Q: The target is a UPF0033 domain-containing protein, with this sequence: MRGLFAFRTILCQDKAMTHIIDARGHRCPVPTLKLRRYLAEQPAGTTVVLLADDPMAQIDVPHFCNQNSYLLLSTETAAEGWRFEICRAD

The starting minibinder is: SSSDDMAEIVKKFPKEIQKLLDAFNEAIDNEDADEVEEAAEKLLEKAKEDGDENAIEFAEAAVSPADAFVKFLKS

This is the structural model for those sequences.
Amino acid sequence: MRGLFAFRTILCQDKAMTHIIDARGHRCPVPTLKLRRYLAEQPAGTTVVLLADDPMAQIDVPHFCNQNSYLLLSTETAAEGWRFEICRAD
Amino acid sequence: SSSDDMAEIVKKFPKEIQKLLDAFNEAIDNEDADEVEEAAEKLLEKAKEDGDENAIEFAEAAVSPADAFVKFLKS
């Protein structure tokens, strides 16, 4: 069982152009519902970027990733919010 | 067009659901942990009572992280 988490991270792909979901200006739960609807239609390994400025996103996005077994690869502070990078490992 | 689709979905909710969602987000803005918990329960209960599939999806997505947000406020 060791290494399953490392194996899932290895499956994350970074295509030449990563899809960006711009959810700035939206409140909870819109940012994570946009993530859910997009990632549900994507194959394992898909990476997506979410832009959000809802104060709740700092809690909502990590919680969403944990509940759905998505990988939160990074969180970066931006001028007016955050840039989250998320991967569907499986 | 997909971001506009979410806003259009919310506008079609029953007015009572829209008010409860607004109250939830106002409680978040006020950083009032007790009001966040109360608003989350009311929103989910009303959405389930009405049976609107989109409203239930929104209410569950909003309520799901509410405990984590309350804990964040108290840290």

A: The structures and binding changes discussed here are all computed, not measured.

Q: Would M6F+L21R in the binder tighten or loosen its grip on the target?

A: Loosen it greatly, by prediction. Met6 rests on the target's Val30, Leu33, Lys34 and Arg37, while Leu21 grazes its Cys28 and Pro29. The mutant cannot be placed reliably, so neither replacement can be singled out.

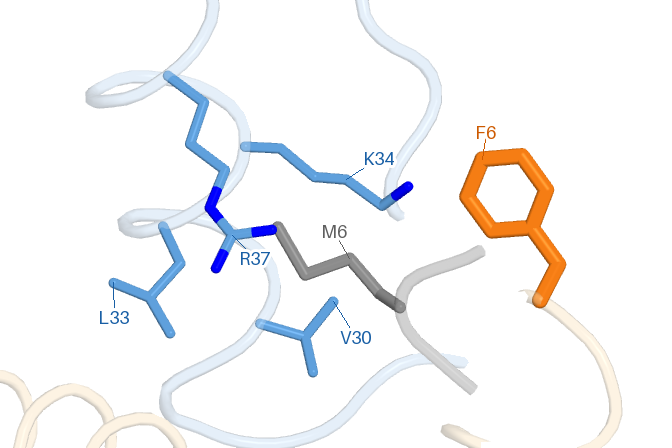
M6F overlaid on the parent's pose, with the old side chain gray, the new one orange, and target Val30, Leu33, Lys34 and Arg37 blue. The close-ups each come from a single predicted structure, whose polar contacts are dashed; the text follows the consensus of the predictions, so the two can differ.

Q: Is N25L+E57R enhancing, neutral or detrimental for affinity?

A: Strongly detrimental in the model, with no dependable pose. Asn25 hydrogen-bonds to the target's Cys28 backbone, which a leucine side chain cannot do. Glu57 forms a salt bridge with target Arg37, which would probably repel an arginine.

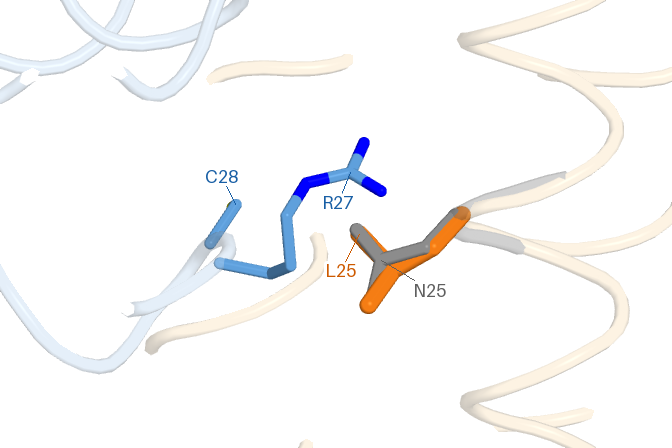
N25L overlaid on the parent's pose, beside target Arg27 and Cys28.

Q: What verdict would you give N25V+F69S?

A: Unfavourable; predicted binding falls steeply, and no clear complex emerges. Valine lacks Asn25's hydrogen-bonding amide, and serine is probably too small and polar to cover target Met56 and Ile59 as Phe69 does.

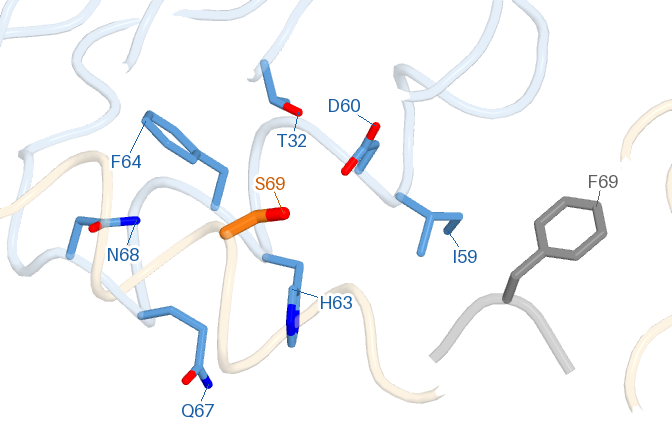
F69S overlaid on the parent's pose, near target Ile59, Asp60, His63 and Phe64.

Q: Would E57Q+F58V tighten or loosen the hold?

A: Loosen it, the model says. Val58 keeps Phe58's contacts with target Pro29 and Leu33, but uncharged Gln57 gives up the salt bridge to target Arg37, a plausible cause. Binder Met6 also loses target Val30.

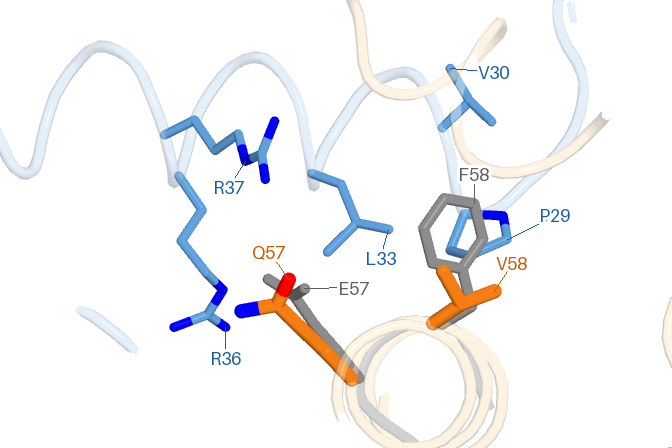
E57Q+F58V with target Pro29, Leu33 and Arg37.

Q: How would you classify A62W+F69I?

A: Severely detrimental to predicted affinity, leaving the pose uncertain. Little Ala62 sits against target Pro29, where tryptophan may not fit, and isoleucine may cover target Met56 and Ile59 less well than Phe69's ring.

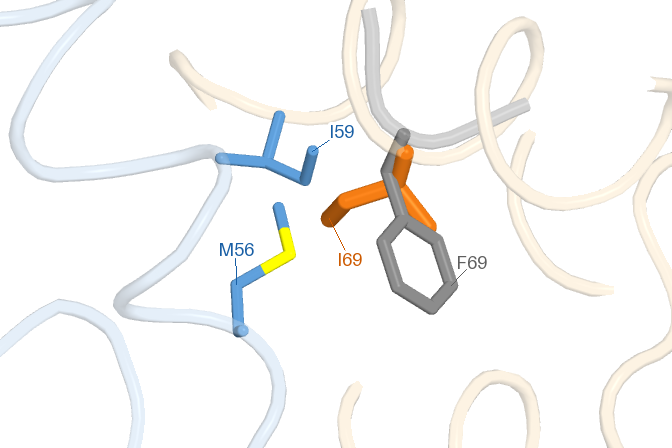
F69I overlaid on the parent's pose, by target Met56 and Ile59.

Q: Your verdict on D29G+A61K?

A: Unfavourable; computed binding drops sharply, with no convincing pose. Glycine cannot keep Asp29's salt bridge to target Arg27. Lysine brings length and charge where Ala61 nestles against target Pro29 and Leu33, so either could hurt.

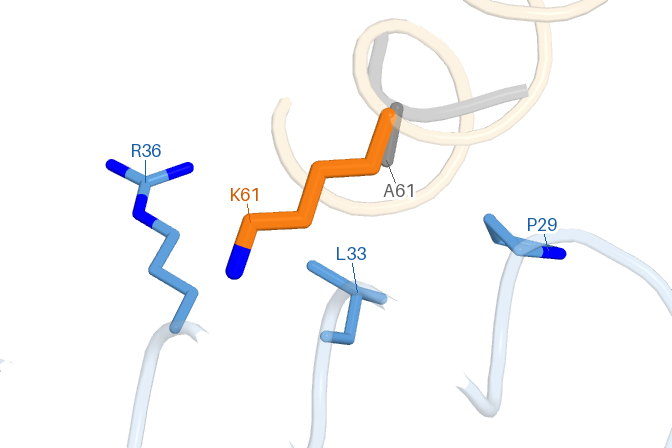
A61K overlaid on the parent's pose, among target Pro29, Leu33 and Arg36.

Q: Does N54Y+P65K tighten or loosen the grip?

A: It is expected to loosen it greatly, and its placement is unresolved. Asn54 only brushes target Arg37, but Pro65 lies against target Met56, Asp60 and His63, a site that may not accommodate a long, positive side chain.

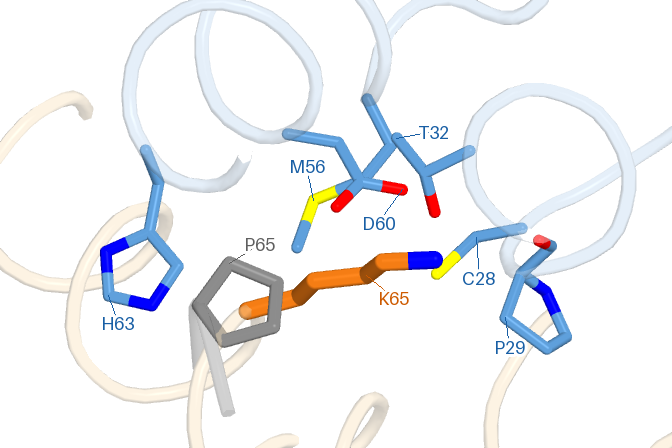
P65K overlaid on the parent's pose, near target Met56, Asp60 and His63.

Q: Classify M6F+N25H: enhancing, neutral or detrimental?

A: Enhancing, by prediction, so this becomes the parent sequence. Phe6 touches the same target residues as Met6. His25 still leans on target Arg27 and hydrogen-bonds to the target's Cys28 backbone, though the backbone bond to Arg27 goes. Binder Phe58 gains target Val30. Fuller packing may explain the gain, but neither replacement is isolated.

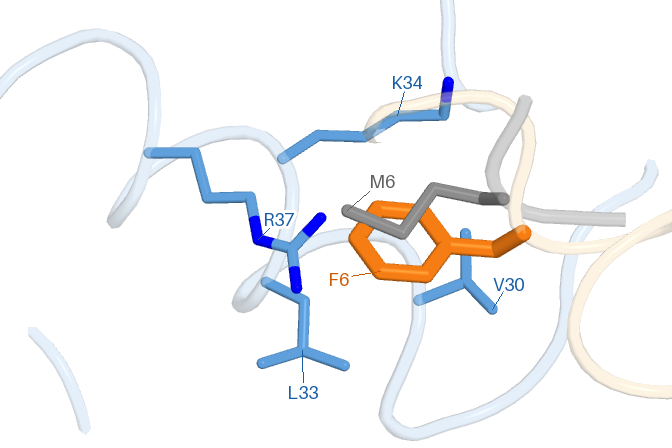
M6F with target Val30, Leu33, Lys34 and Arg37.

Q: What is the verdict on E57F+A66Y?

A: Unfavourable; modelled binding goes down. Phe57 keeps target Leu33 but forfeits the salt bridge to target Arg37, a likely cost. Tyr66, like alanine, hardly reaches target Met56. Binder Ala61 also loses target Leu33, and binder Ser64 its backbone hydrogen bond to target His63.

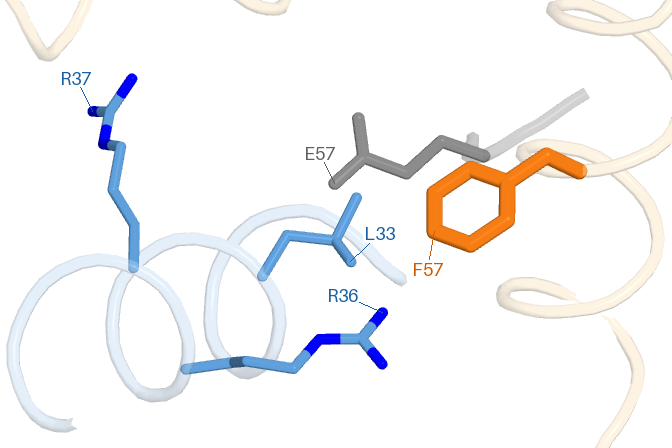
E57F with target Leu33, Arg36 and Arg37.

Q: Tighter or looser with A68F+F69V?

A: Much looser, in the prediction. Phe68 settles on target Ile59, which alanine only skims, and Val69 still meets target Met56 and Ile59. These contacts do not explain the drop, though losing Phe69's broad ring may matter.

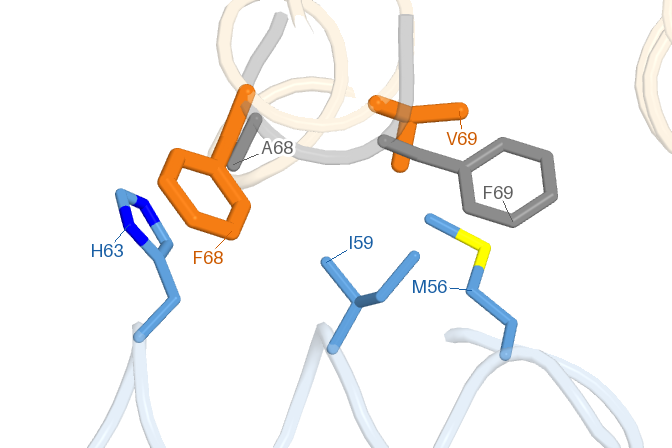
A68F+F69V with target Met56, Ile59 and His63.

Q: How would you class the effect of E31K+N54D?

A: Enhancing in the model, and both replacements join the parent sequence. Where Asn54 grazes target Arg37, Asp54 forms a salt bridge. That is a plausible cause, since binder position 31 makes no lasting contact either way, though its charge reversal could contribute. Binder Phe69 gains target Cys28 and Asp60, while binder Ala62 and Pro65 shed some packing.

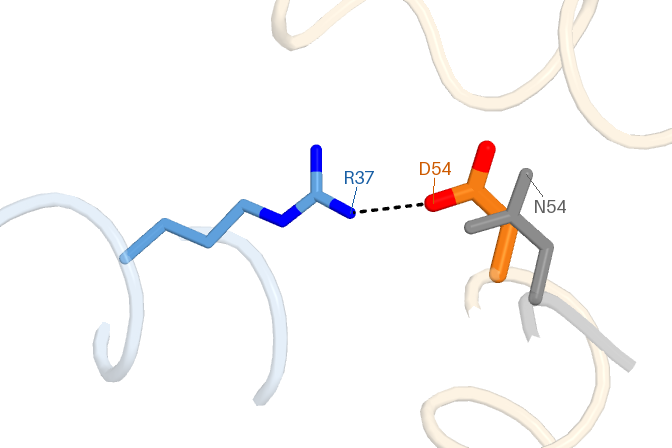
N54D with target Arg37.

Q: How do you judge H25Q+F72M?

A: Unfavourable; predicted binding falls a long way. Gln25 stays against target Arg27 but loses the hydrogen bond to the target's Cys28 backbone, and Met72 keeps target Ile59 but not Met56. Binder Phe24 and Phe69 also leave Cys28, suggesting a poorer fit to that loop.

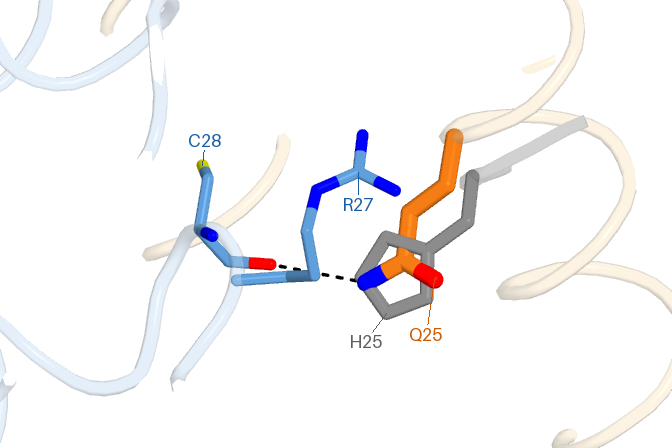
H25Q with target Arg27 and Cys28.

Q: Would F58L+P65H tighten or loosen the grip?

A: Tighten it, as computed, making this the parent sequence. Pro65 by now touches only target His63, whereas His65 meets target Cys28, Pro29, Thr32, Asp60 and Phe64 and hydrogen-bonds to Thr32. A polar ring seems to suit this site, perhaps outweighing the smaller Leu58, which keeps target Pro29 but loses Val30 and Leu33.

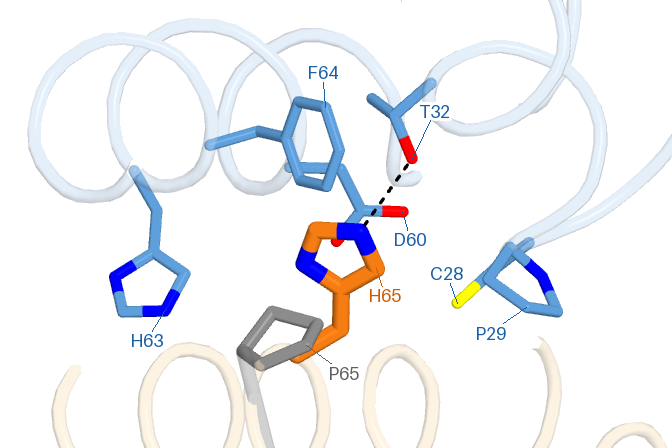
P65H with target Cys28, Pro29, Thr32, Asp60 and Phe64.

Q: Is D54N+H65R enhancing, neutral or detrimental?

A: Strongly detrimental, by prediction. Asn54 reduces the salt bridge with target Arg37 to a hydrogen bond. Arg65 pairs with target Asp60 but abandons target Cys28, Pro29 and Thr32. The new salt bridge apparently cannot repay these losses.

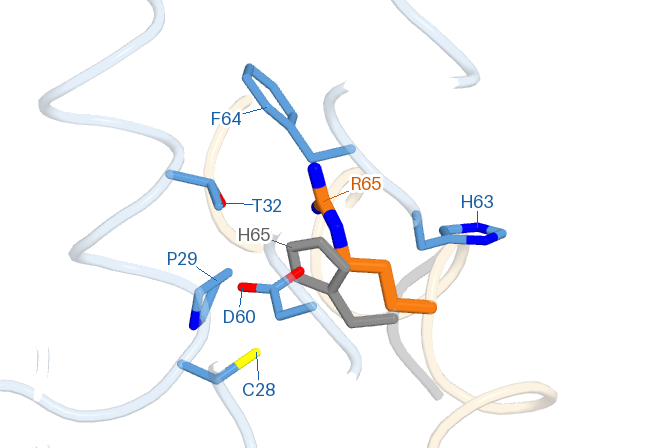
H65R with target Thr32, Asp60, His63 and Phe64.

Q: What verdict does D4E+F72V get?

A: Neutral; modelled binding is about flat, and the parent sequence stays. Neither acid at binder position 4 holds a target contact. Val72 touches target Ile59 as Phe72 does, so a ring seems dispensable there.

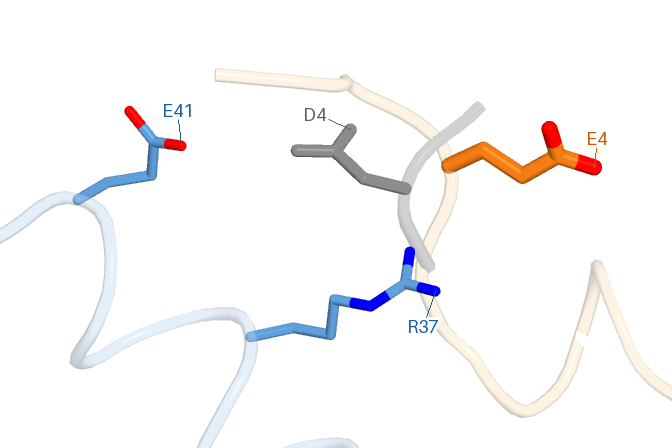
D4E with target Arg37 and Glu41.

Q: Would F6E+H65R strengthen or weaken the hold?

A: Weaken it greatly, the model predicts. Glu6 loses Phe6's packing against target Leu33 and Arg37, perhaps because a carboxylate prefers water. Arg65 touches target Cys28, Met56 and Asp60, but again lacks histidine's hydrogen bond to target Thr32.

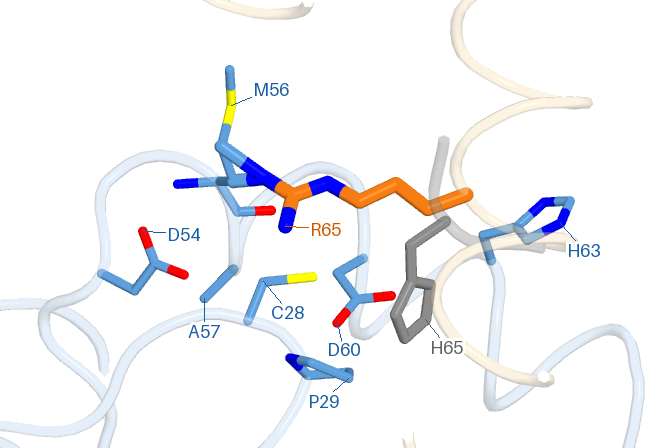
H65R with target Cys28, Met56 and Asp60.

Q: How would you classify E53D+A62S?

A: Neutral for predicted affinity, so it is not kept. Binder position 53 has no stable target contact before or after, and Ser62, nearly as small as alanine, likewise just brushes target Pro29.

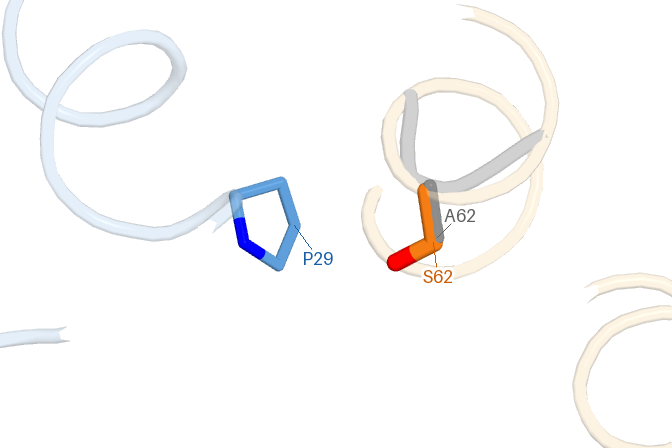
A62S with target Pro29.

Q: Your verdict on F6M+H65I?

A: Neutral; computed binding hardly moves, and the parent sequence stands. Met6 keeps target Leu33 and Arg37 and adds Val30. Ile65 loses the hydrogen bond to target Thr32 but lies against target Met56, Ile59, Asp60 and His63, so hydrophobic packing may compensate.

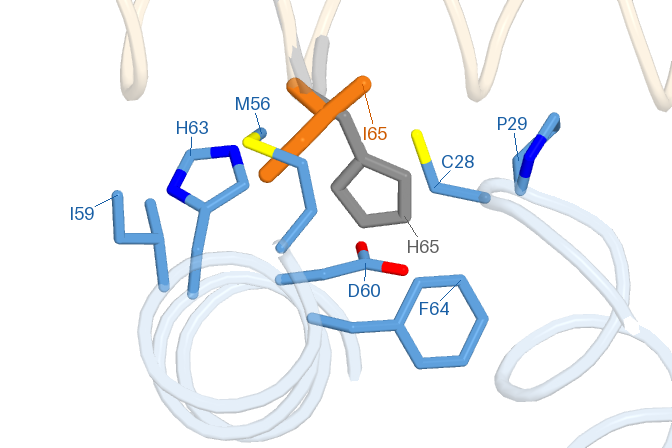
H65I with target Met56, Ile59, Asp60 and His63.

Q: Does F24D+L58M tighten or loosen the grip?

A: It is predicted to loosen it sharply, with no trustworthy pose. Phe24 rests on target Cys28, and burying an aspartate there is probably costly. Methionine looks a milder change for Leu58, against target Pro29, but the two effects cannot be separated.

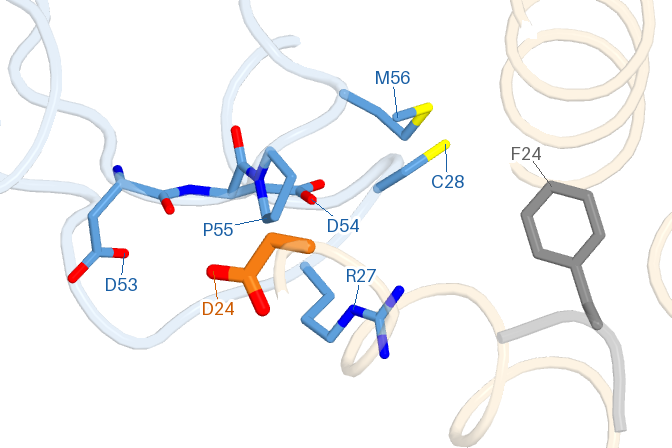
F24D overlaid on the parent's pose, near target Arg27, Cys28 and Met56.

Q: Which design comes out best overall?

A: The one carrying M6F+N25H+E31K+N54D+F58L+P65H, predicted to bind far better than the start, with a confidently modelled interface: SSSDDFAEIVKKFPKEIQKLLDAFHEAIDNKDADEVEEAAEKLLEKAKEDGDEDAIELAEAAVSHADAFVKFLKS

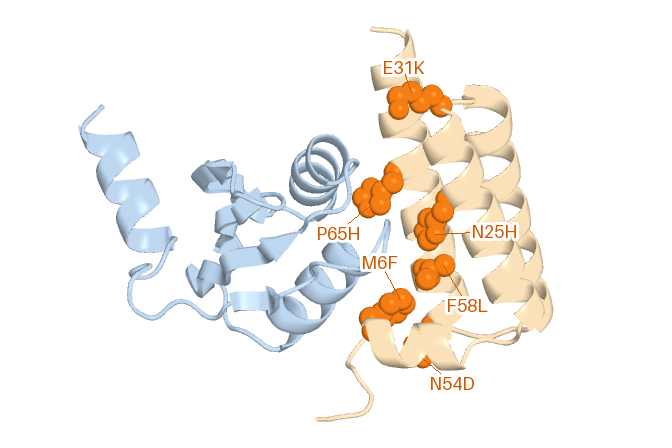
The final complex, with the target pale blue, the binder pale orange and the side chains that differ from the start as orange spheres.

Q: What does this target want from a binder?

A: The predictions favour acids facing its arginines: binder Asp29 at target Arg27, Asp54 at target Arg37, and Glu57 at target Arg36 and Arg37. At target Cys28, they favour packing from Phe24 and a hydrogen bond to its backbone from His25.

They also favour hydrophobic side chains at binder positions 6, 58 and 61 over target Pro29 and Leu33, and Ile28, Phe69 and either phenylalanine or valine at 72 over target Met56 and Ile59. Binder position 65 suits histidine, with isoleucine comparable alongside Met6.

In the binder, they argue against lysine or arginine at 65, charge at 6, 24 or 61, bulk at 62, shrinking Phe69 and removing the acid at 57. Every mutant carries two replacements, so these single-position preferences remain inferences.